Side-chain swaps in a minibinder against a DUF3293 protein

The target is a DUF3293 domain-containing protein from Campylobacterales.

Target sequence: MKEIYDNTHFKISHNTEEIDFTIDTLPSYEPFNAPFAILTAWNPNNQPLSLEENTARNKQLFEKLLEYGHPFDEALGYLDDHSEVSYCIYEITFEEAIELAKAEEQYAIFYRSATHVGYYECETGVAITERALEK

Starting minibinder: DAPLLKEIVMRLAERLGDQADPEARALWRKIAARLERARREESLMAILKMLFDLFRVIKAKQRGDEAYAERYRQAALQKLRDFDEAGFSREN

Predicted structure:
């Protein structure tokens, strides 16, 4: 489980640039040097859905994010031939991100706090894998 | 669909306008004017990115970070110029 998360890439589309990182290669520049979450509505409870179903779920999540009002970018989480279309959500607290992901029936989220970055189980808030951030 | 997207984006704009101090409100008014005329998804998404910049301006001002606020105010103004130059302002 930790190994899969540790090797997962995120590709973020930000201001016409594409930024690609893992838990170990997190950028140290804006907007990634402040708190953010990456989460999706795809494949609830880790159960594969069709592309049509996943697209509909992410469309609803997109609308929910607009209601929350936090800035966000489109993102792609991927490892090998598996990928999930996701959102990178800025200036969001851990508690807000967990609540949002639980409503989307997600097992875990990627979160960067002021001091740590990691994957956290939504049900418990416990780190599956994480790193302390350095200054 | 574009009409639903516009309704949602307008609600976000309204909330941000309510939180804006006088300087941020001047920026808000410029964005709101374009939002009122916008009808296509592409135009609405461009305006949404301006609203994300405005969000950052408002939050930065609330915490006293004037340099951060100024950077994103300029980013929003540049997006407004790009929007007008692309012809999005003439959707009617």
């Amino acid at each position: 489980m930790k190994e899969i998360y540790d090797n997962t890439h995120f590709k973020i589309s930000h201001n016409t640039e594409e930024i690609d990182f893992t838990i170990d290669t997190l950028p140290s520049y804006e907007p990634f040097n402040a708190p953010f979450a990456i989460l999706t509505a795809w494949n609830p409870n880790n159960q594969p859905l069709s592309l049509e179903e996943n697209t509909a779920r992410n469309k609803q999540l997109f609308e929910k994010l607009l209601e929350y009002g936090h800035p966000f970018d489109e993102a792609l989480g991927y490892l090998d031939d598996h990928s999930e279309v996701s959102y990178c959500i800025y200036e969001i607290t851990f508690e807000e991100a967990i609540e949002l992901a639980k409503a989307e029936e997600q097992y875990a989220i990627f979160y960067r706090s002021a001091t740590h970055v990691g994957y956290y189980e939504c049900e418990t808030g416990v780190a599956i894998t994480e790193r302390a951030l350095e200054k | 669909d574009a009409p639903l997207l516009k309704e949602i984006v307008m609600r976000l704009a309204e909330r941000l306008g309510d939180q804006a101090d006088p300087e941020a409100r001047a920026l808000w008014r410029k964005i709101a004017a374009r939002l009122e005329r916008a009808r296509r998804e592409e135009s609405l998404m461009a305006i949404l990115k301006m609203l994300f910049d405005l969000f950052r301006v408002i939050k930065a001002k609330q915490r006293g970070d004037e340099a951060y606020a100024e950077r994103y105010r300029q980013a929003a103004l540049q997006k407004l110029r790009d929007f007008d130059e692309a012809g999005f302002s003439r959707e009617n």

All structures and binding effects below are model predictions, and experiments might tell a different story.

What happens when the starting design, our first template, takes F55S, R56W and Y72R together? In binder helix 3, Phe55 rests against target Gly69, His70, Pro71 and Glu91, and Arg56 against the same proline, while Tyr72 in helix 4 grazes target Glu30. The result is a large predicted loss, so the template stays. The candidate has no reliable bound structure. Losing the broad Phe55 contact is a plausible cause, but the swaps cannot be judged separately.

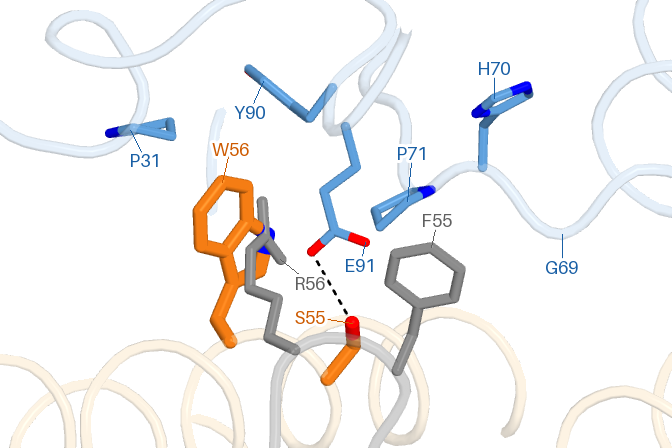
R56W and F55S near target Gly69, His70, Pro71 and Glu91, with old side chains gray, new ones orange and target residues blue. Here and below, any dashes link polar atoms that lie close in one sampled model; the text goes by what most predictions agree on, which may be fewer bonds.

Can methionine stand in for binder Phe52, which lies in helix 3 against target Pro71 and Phe72? F52M underperforms in silico and is dropped. Its placement on the target is uncertain, but a flexible chain may be a poor substitute for a flat, rigid ring.

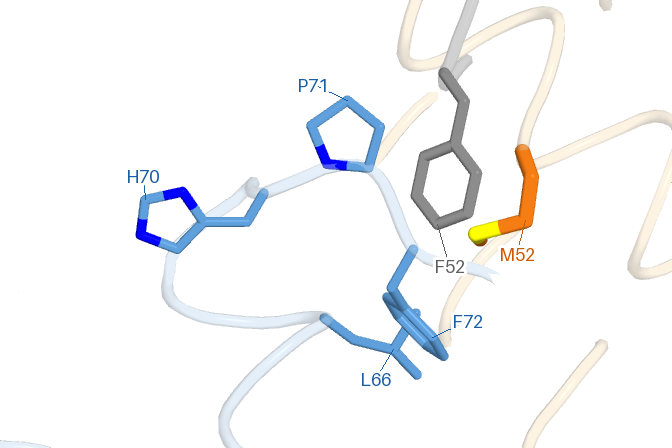
F52M beside target Leu66, His70, Pro71 and Phe72.

What does Y68F do, given that Tyr68 in binder helix 4 hydrogen-bonds to target Glu91? Predicted affinity is essentially unchanged, and the template keeps tyrosine. Phenylalanine lacks the hydroxyl and only brushes target Glu30 and Glu91, which suggests that the bond contributes little.

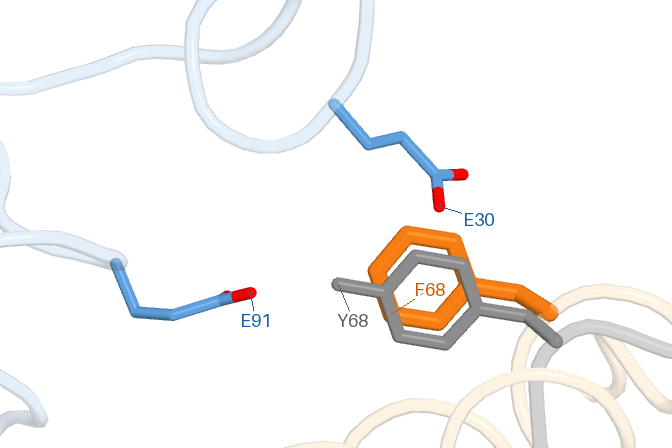
Y68F with target Glu30 and Glu91.

How does L4R fare in binder helix 1, where Leu4 just reaches target Glu63? This swap is expected to enhance affinity, and the candidate becomes the template. Arg4 lies against Glu63 and forms a salt bridge with it. A long, positively charged side chain probably suits this acidic spot on the target helix better than a shorter hydrocarbon.

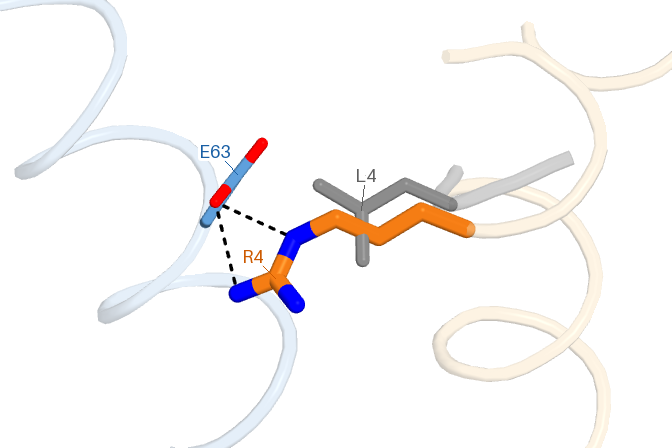
L4R with target Glu63.

Farther along helix 1, binder Arg15 hydrogen-bonds to the backbone of target Glu67. What follows from R15V? It is expected to hurt, and arginine stays. Valine makes no lasting contact with the target, presumably because it is short and its side chain cannot donate a hydrogen bond.

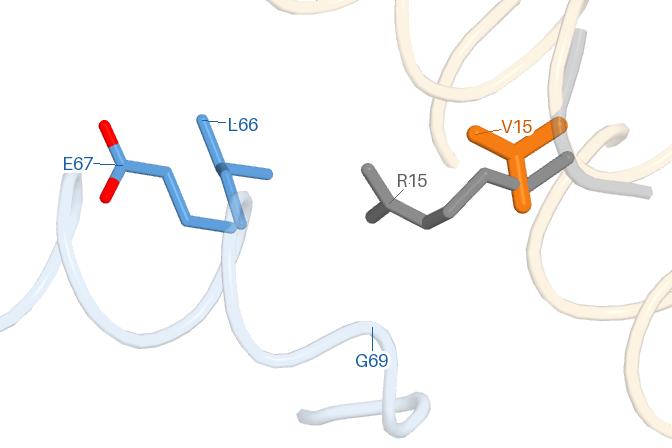
R15V near target Leu66, Glu67 and Gly69.

How does F52M behave on the template that now carries Arg4, where binder Phe52 still meets target Pro71 and Phe72? Here the predicted loss is large, and the swap is discarded. Met52 touches those same residues, but contacts shift around it. The salt bridge from binder Lys49 to target Asp73 disappears, as does the contact of binder Phe55 with target Glu91. Meanwhile binder Leu48, Arg56 and Lys59 pick up target Phe62, Tyr90 and Glu91, respectively. The phenyl ring may seat helix 3 in a way that these new contacts cannot make up for.

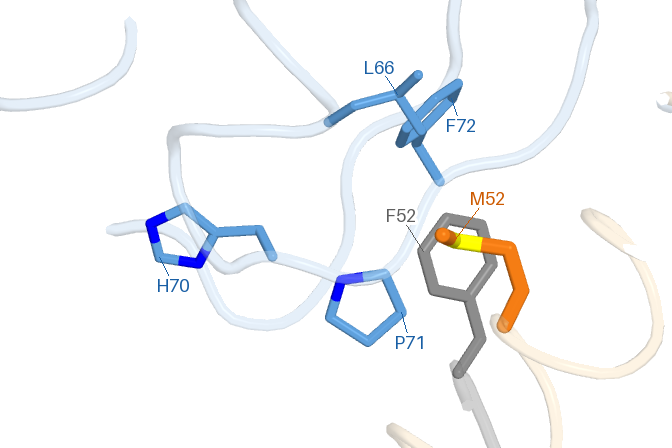
F52M among target Leu66, His70, Pro71 and Phe72.

What if binder Arg15, with its hydrogen bond to the backbone of target Glu67, becomes leucine? R15L is expected to reduce affinity and is not kept. Leu15 only skims target Glu67 and target Tyr68. Elsewhere, binder Arg63 gains a salt bridge to target Glu91 and binder Tyr72 settles against target Glu30, while binder Met45 leaves target Phe62. Leucine is longer than valine but equally unable to bond to the backbone, so the missing polar group is a likely explanation for both results.

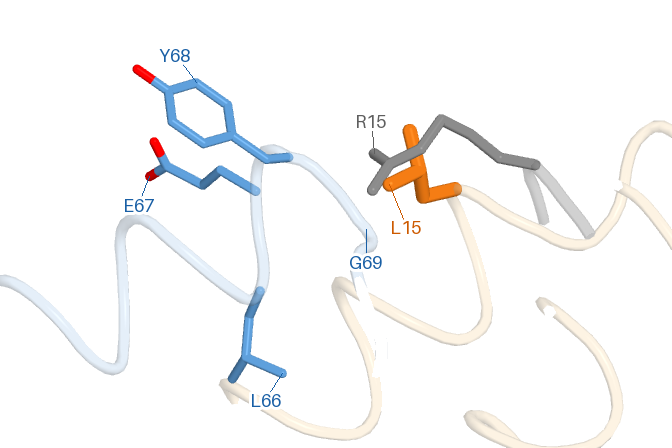
R15L beside target Leu66, Glu67, Tyr68 and Gly69.

What is the combined effect of R15T, F52L and R56A? In the template, binder Arg15 bonds to the backbone of target Glu67, Phe52 covers target Pro71 and Phe72, and Arg56 also leans on that proline. The candidate underperforms badly in silico and is set aside. No dependable complex emerges. Each swap shortens a contacting side chain, so any or all could be responsible.

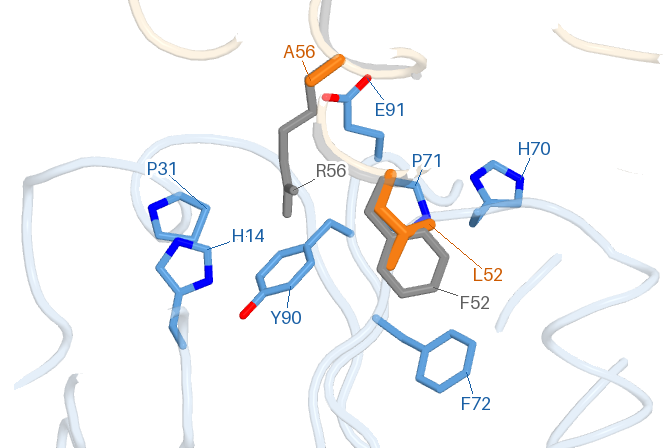
F52L and R56A, overlaid on the template's pose, near target His70, Pro71, Phe72 and Tyr90.

Binder Tyr72 makes only glancing contact with target His14, Glu30 and Pro31. What does Y72M change? The outcome is neutral in silico, and the template is left as it is. Met72 has no consistent partner on the target, so the ring's light contacts appear dispensable.

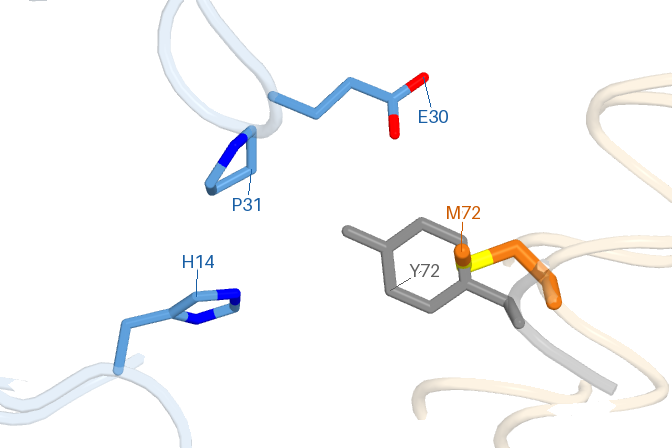
Y72M near target His14, Glu30 and Pro31.

How does F52L do alone, replacing the binder ring that lies on target Pro71 and Phe72? It is expected to reduce affinity sharply, and Phe52 remains. The candidate cannot be placed on the target with confidence. Leucine and methionine are both hydrophobic, so this site seems to need the size and shape of phenylalanine as well as its oily character.

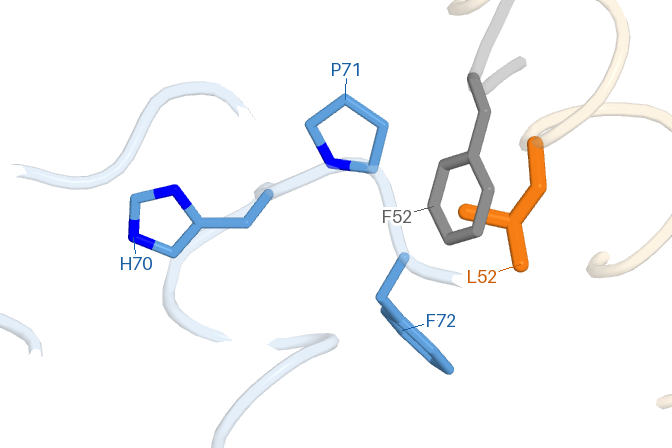
F52L with target His70, Pro71 and Phe72.

Suppose L5F and F55S accompany F52L: what then? Leu5 in binder helix 1 lightly touches target Phe62 and Leu66, while binder Phe52 and Phe55 together span target Gly69 through Phe72 and reach Glu91. A large predicted loss follows, and none of the swaps is retained. The binding geometry is unresolved. F52L alone gives a large predicted loss too, so this candidate says little about the other swaps.

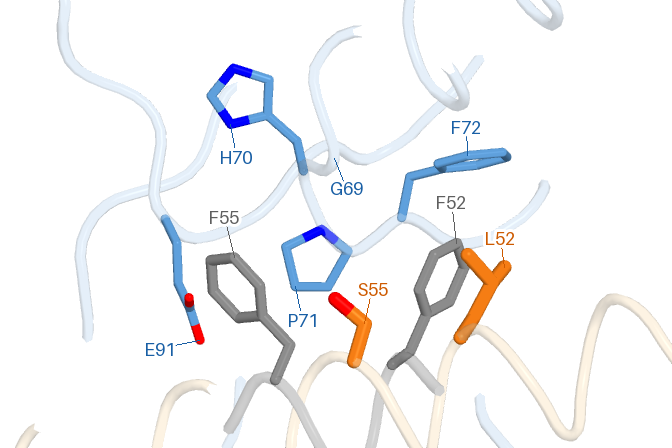
F55S and F52L beside target Gly69, His70, Pro71, Phe72 and Glu91.

In the current template, binder Tyr68 rests against target Glu30. How does Y68H compare? The two are about level in silico, so tyrosine stays. Binder His68 and Tyr72 both form hydrogen bonds to target Glu30, while binder Phe55 loses touch with target Glu91. These changes may cancel, or such bonds may be worth little where water competes for them, which would also fit Y68F.

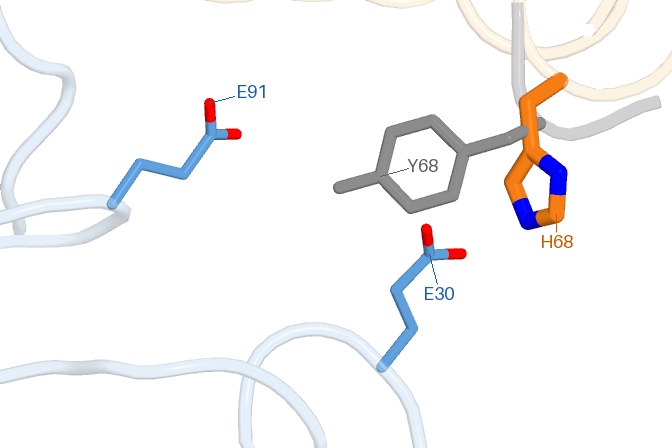
Y68H with target Glu30 and Glu91.

What comes of combining I8V, F52V and Y72F? Ile8 in binder helix 1 sits against target Glu63 and Leu66, Phe52 against target Pro71 and Phe72, and Tyr72 loosely beside target His14, Glu30 and Pro31. The set is expected to hurt greatly, and the template holds. There is no trustworthy structure to inspect. Earlier results make F52V the chief suspect, though the others may contribute.

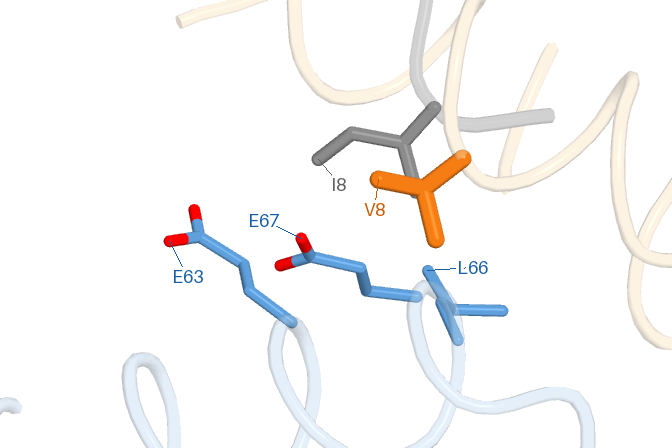
I8V near target Glu63, Leu66 and Glu67.

What about I8L, which exchanges the binder isoleucine touching target Glu63 and Leu66 for its isomer? This candidate strongly outperforms the template in silico and takes its place. Leu8 touches the same residues, so the contacts alone do not explain the difference. Leucine branches farther from the backbone and generally favors helices more than isoleucine does, so it may fit more snugly or steady helix 1.

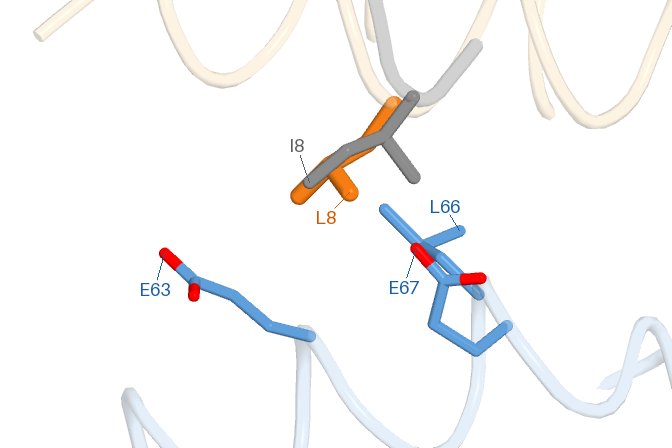
I8L beside target Glu63, Leu66 and Glu67.

Where do L8I, L48F and F52Y lead? Binder Leu8 contacts target Glu63 and Leu66, Leu48 reaches the same target leucine from helix 3, and Phe52 lies on target Pro71 and Phe72. Together they bring a large predicted loss and are rejected. No clear binding mode is found. Undoing I8L probably accounts for some of this. Extra bulk at binder position 48 or a hydroxyl at 52 might also crowd the interface, but neither is tested alone.

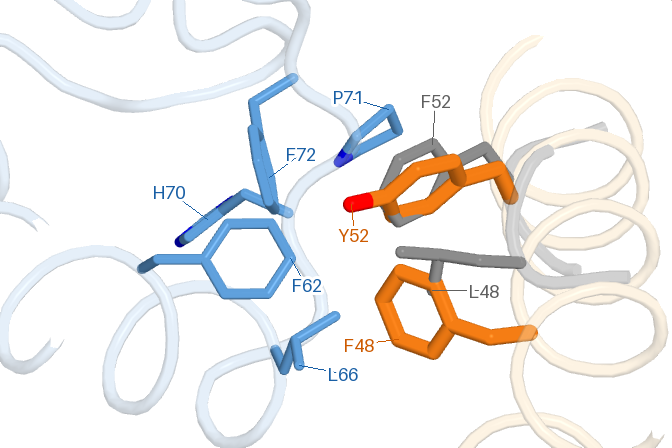
F52Y and L48F among target Phe62, Leu66, His70, Pro71 and Phe72.

How does a candidate with M50I, F55Y and Y72M fare? Met50 in binder helix 3 has no regular target contact, Phe55 lies on target Gly69, His70, Pro71 and Glu91, and Tyr72 grazes target Glu30. The combination is expected to help, and all three swaps enter the template. Tyr55 keeps the ring's contacts and adds a hydrogen bond to target His70, and binder Tyr68 gains one to target Glu30. Binder Ile50 stays clear of the target, and Met72 remains marginal. Adding a polar group while preserving the ring is an appealing explanation, although F55Y is not isolated here.

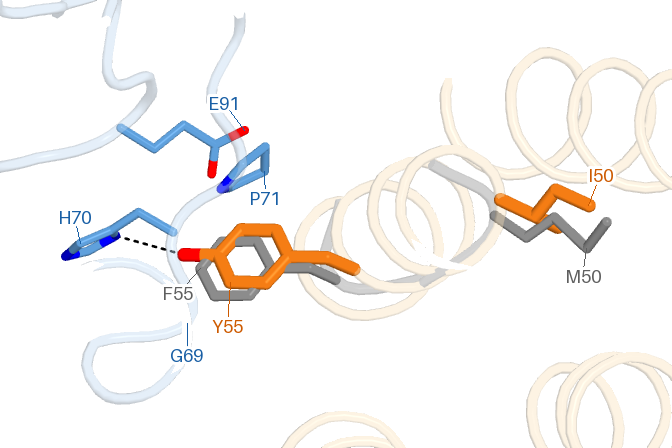
F55Y and M50I with target Gly69, His70, Pro71 and Glu91.

The best design overall carries L4R, I8L, M50I, F55Y and Y72M. It far outperforms the start in silico, and its interface is predicted with confidence.

Final sequence: DAPRLKELVMRLAERLGDQADPEARALWRKIAARLERARREESLMAILKILFDLYRVIKAKQRGDEAYAERMRQAALQKLRDFDEAGFSREN

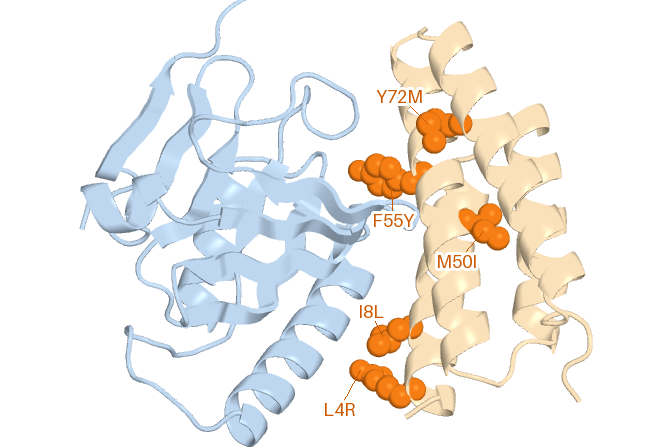
The whole final complex, with the target pale blue, the binder pale orange and side chains that differ from the start as orange spheres.

What, then, does this target want from a binder? Along the target helix bearing Phe62, Glu63, Leu66 and Glu67, the predictions favor arginine at binder position 4 for a salt bridge, leucine over isoleucine at 8, and arginine at 15 to reach the backbone. Binder Leu5, Met45 and Leu48 add hydrophobic contacts there, and Lys49 pairs with target Asp73, though none of these is varied alone.

Over target Gly69 through Phe72, the predictions favor aromatic rings: phenylalanine at binder position 52 and, on the weaker evidence of combined swaps, tyrosine at 55. Binder positions 68 and 72 tolerate the single swaps tried. The predictions argue against aliphatic side chains at 52, nonpolar replacements for Arg15 and, less certainly, a small residue such as serine at 55.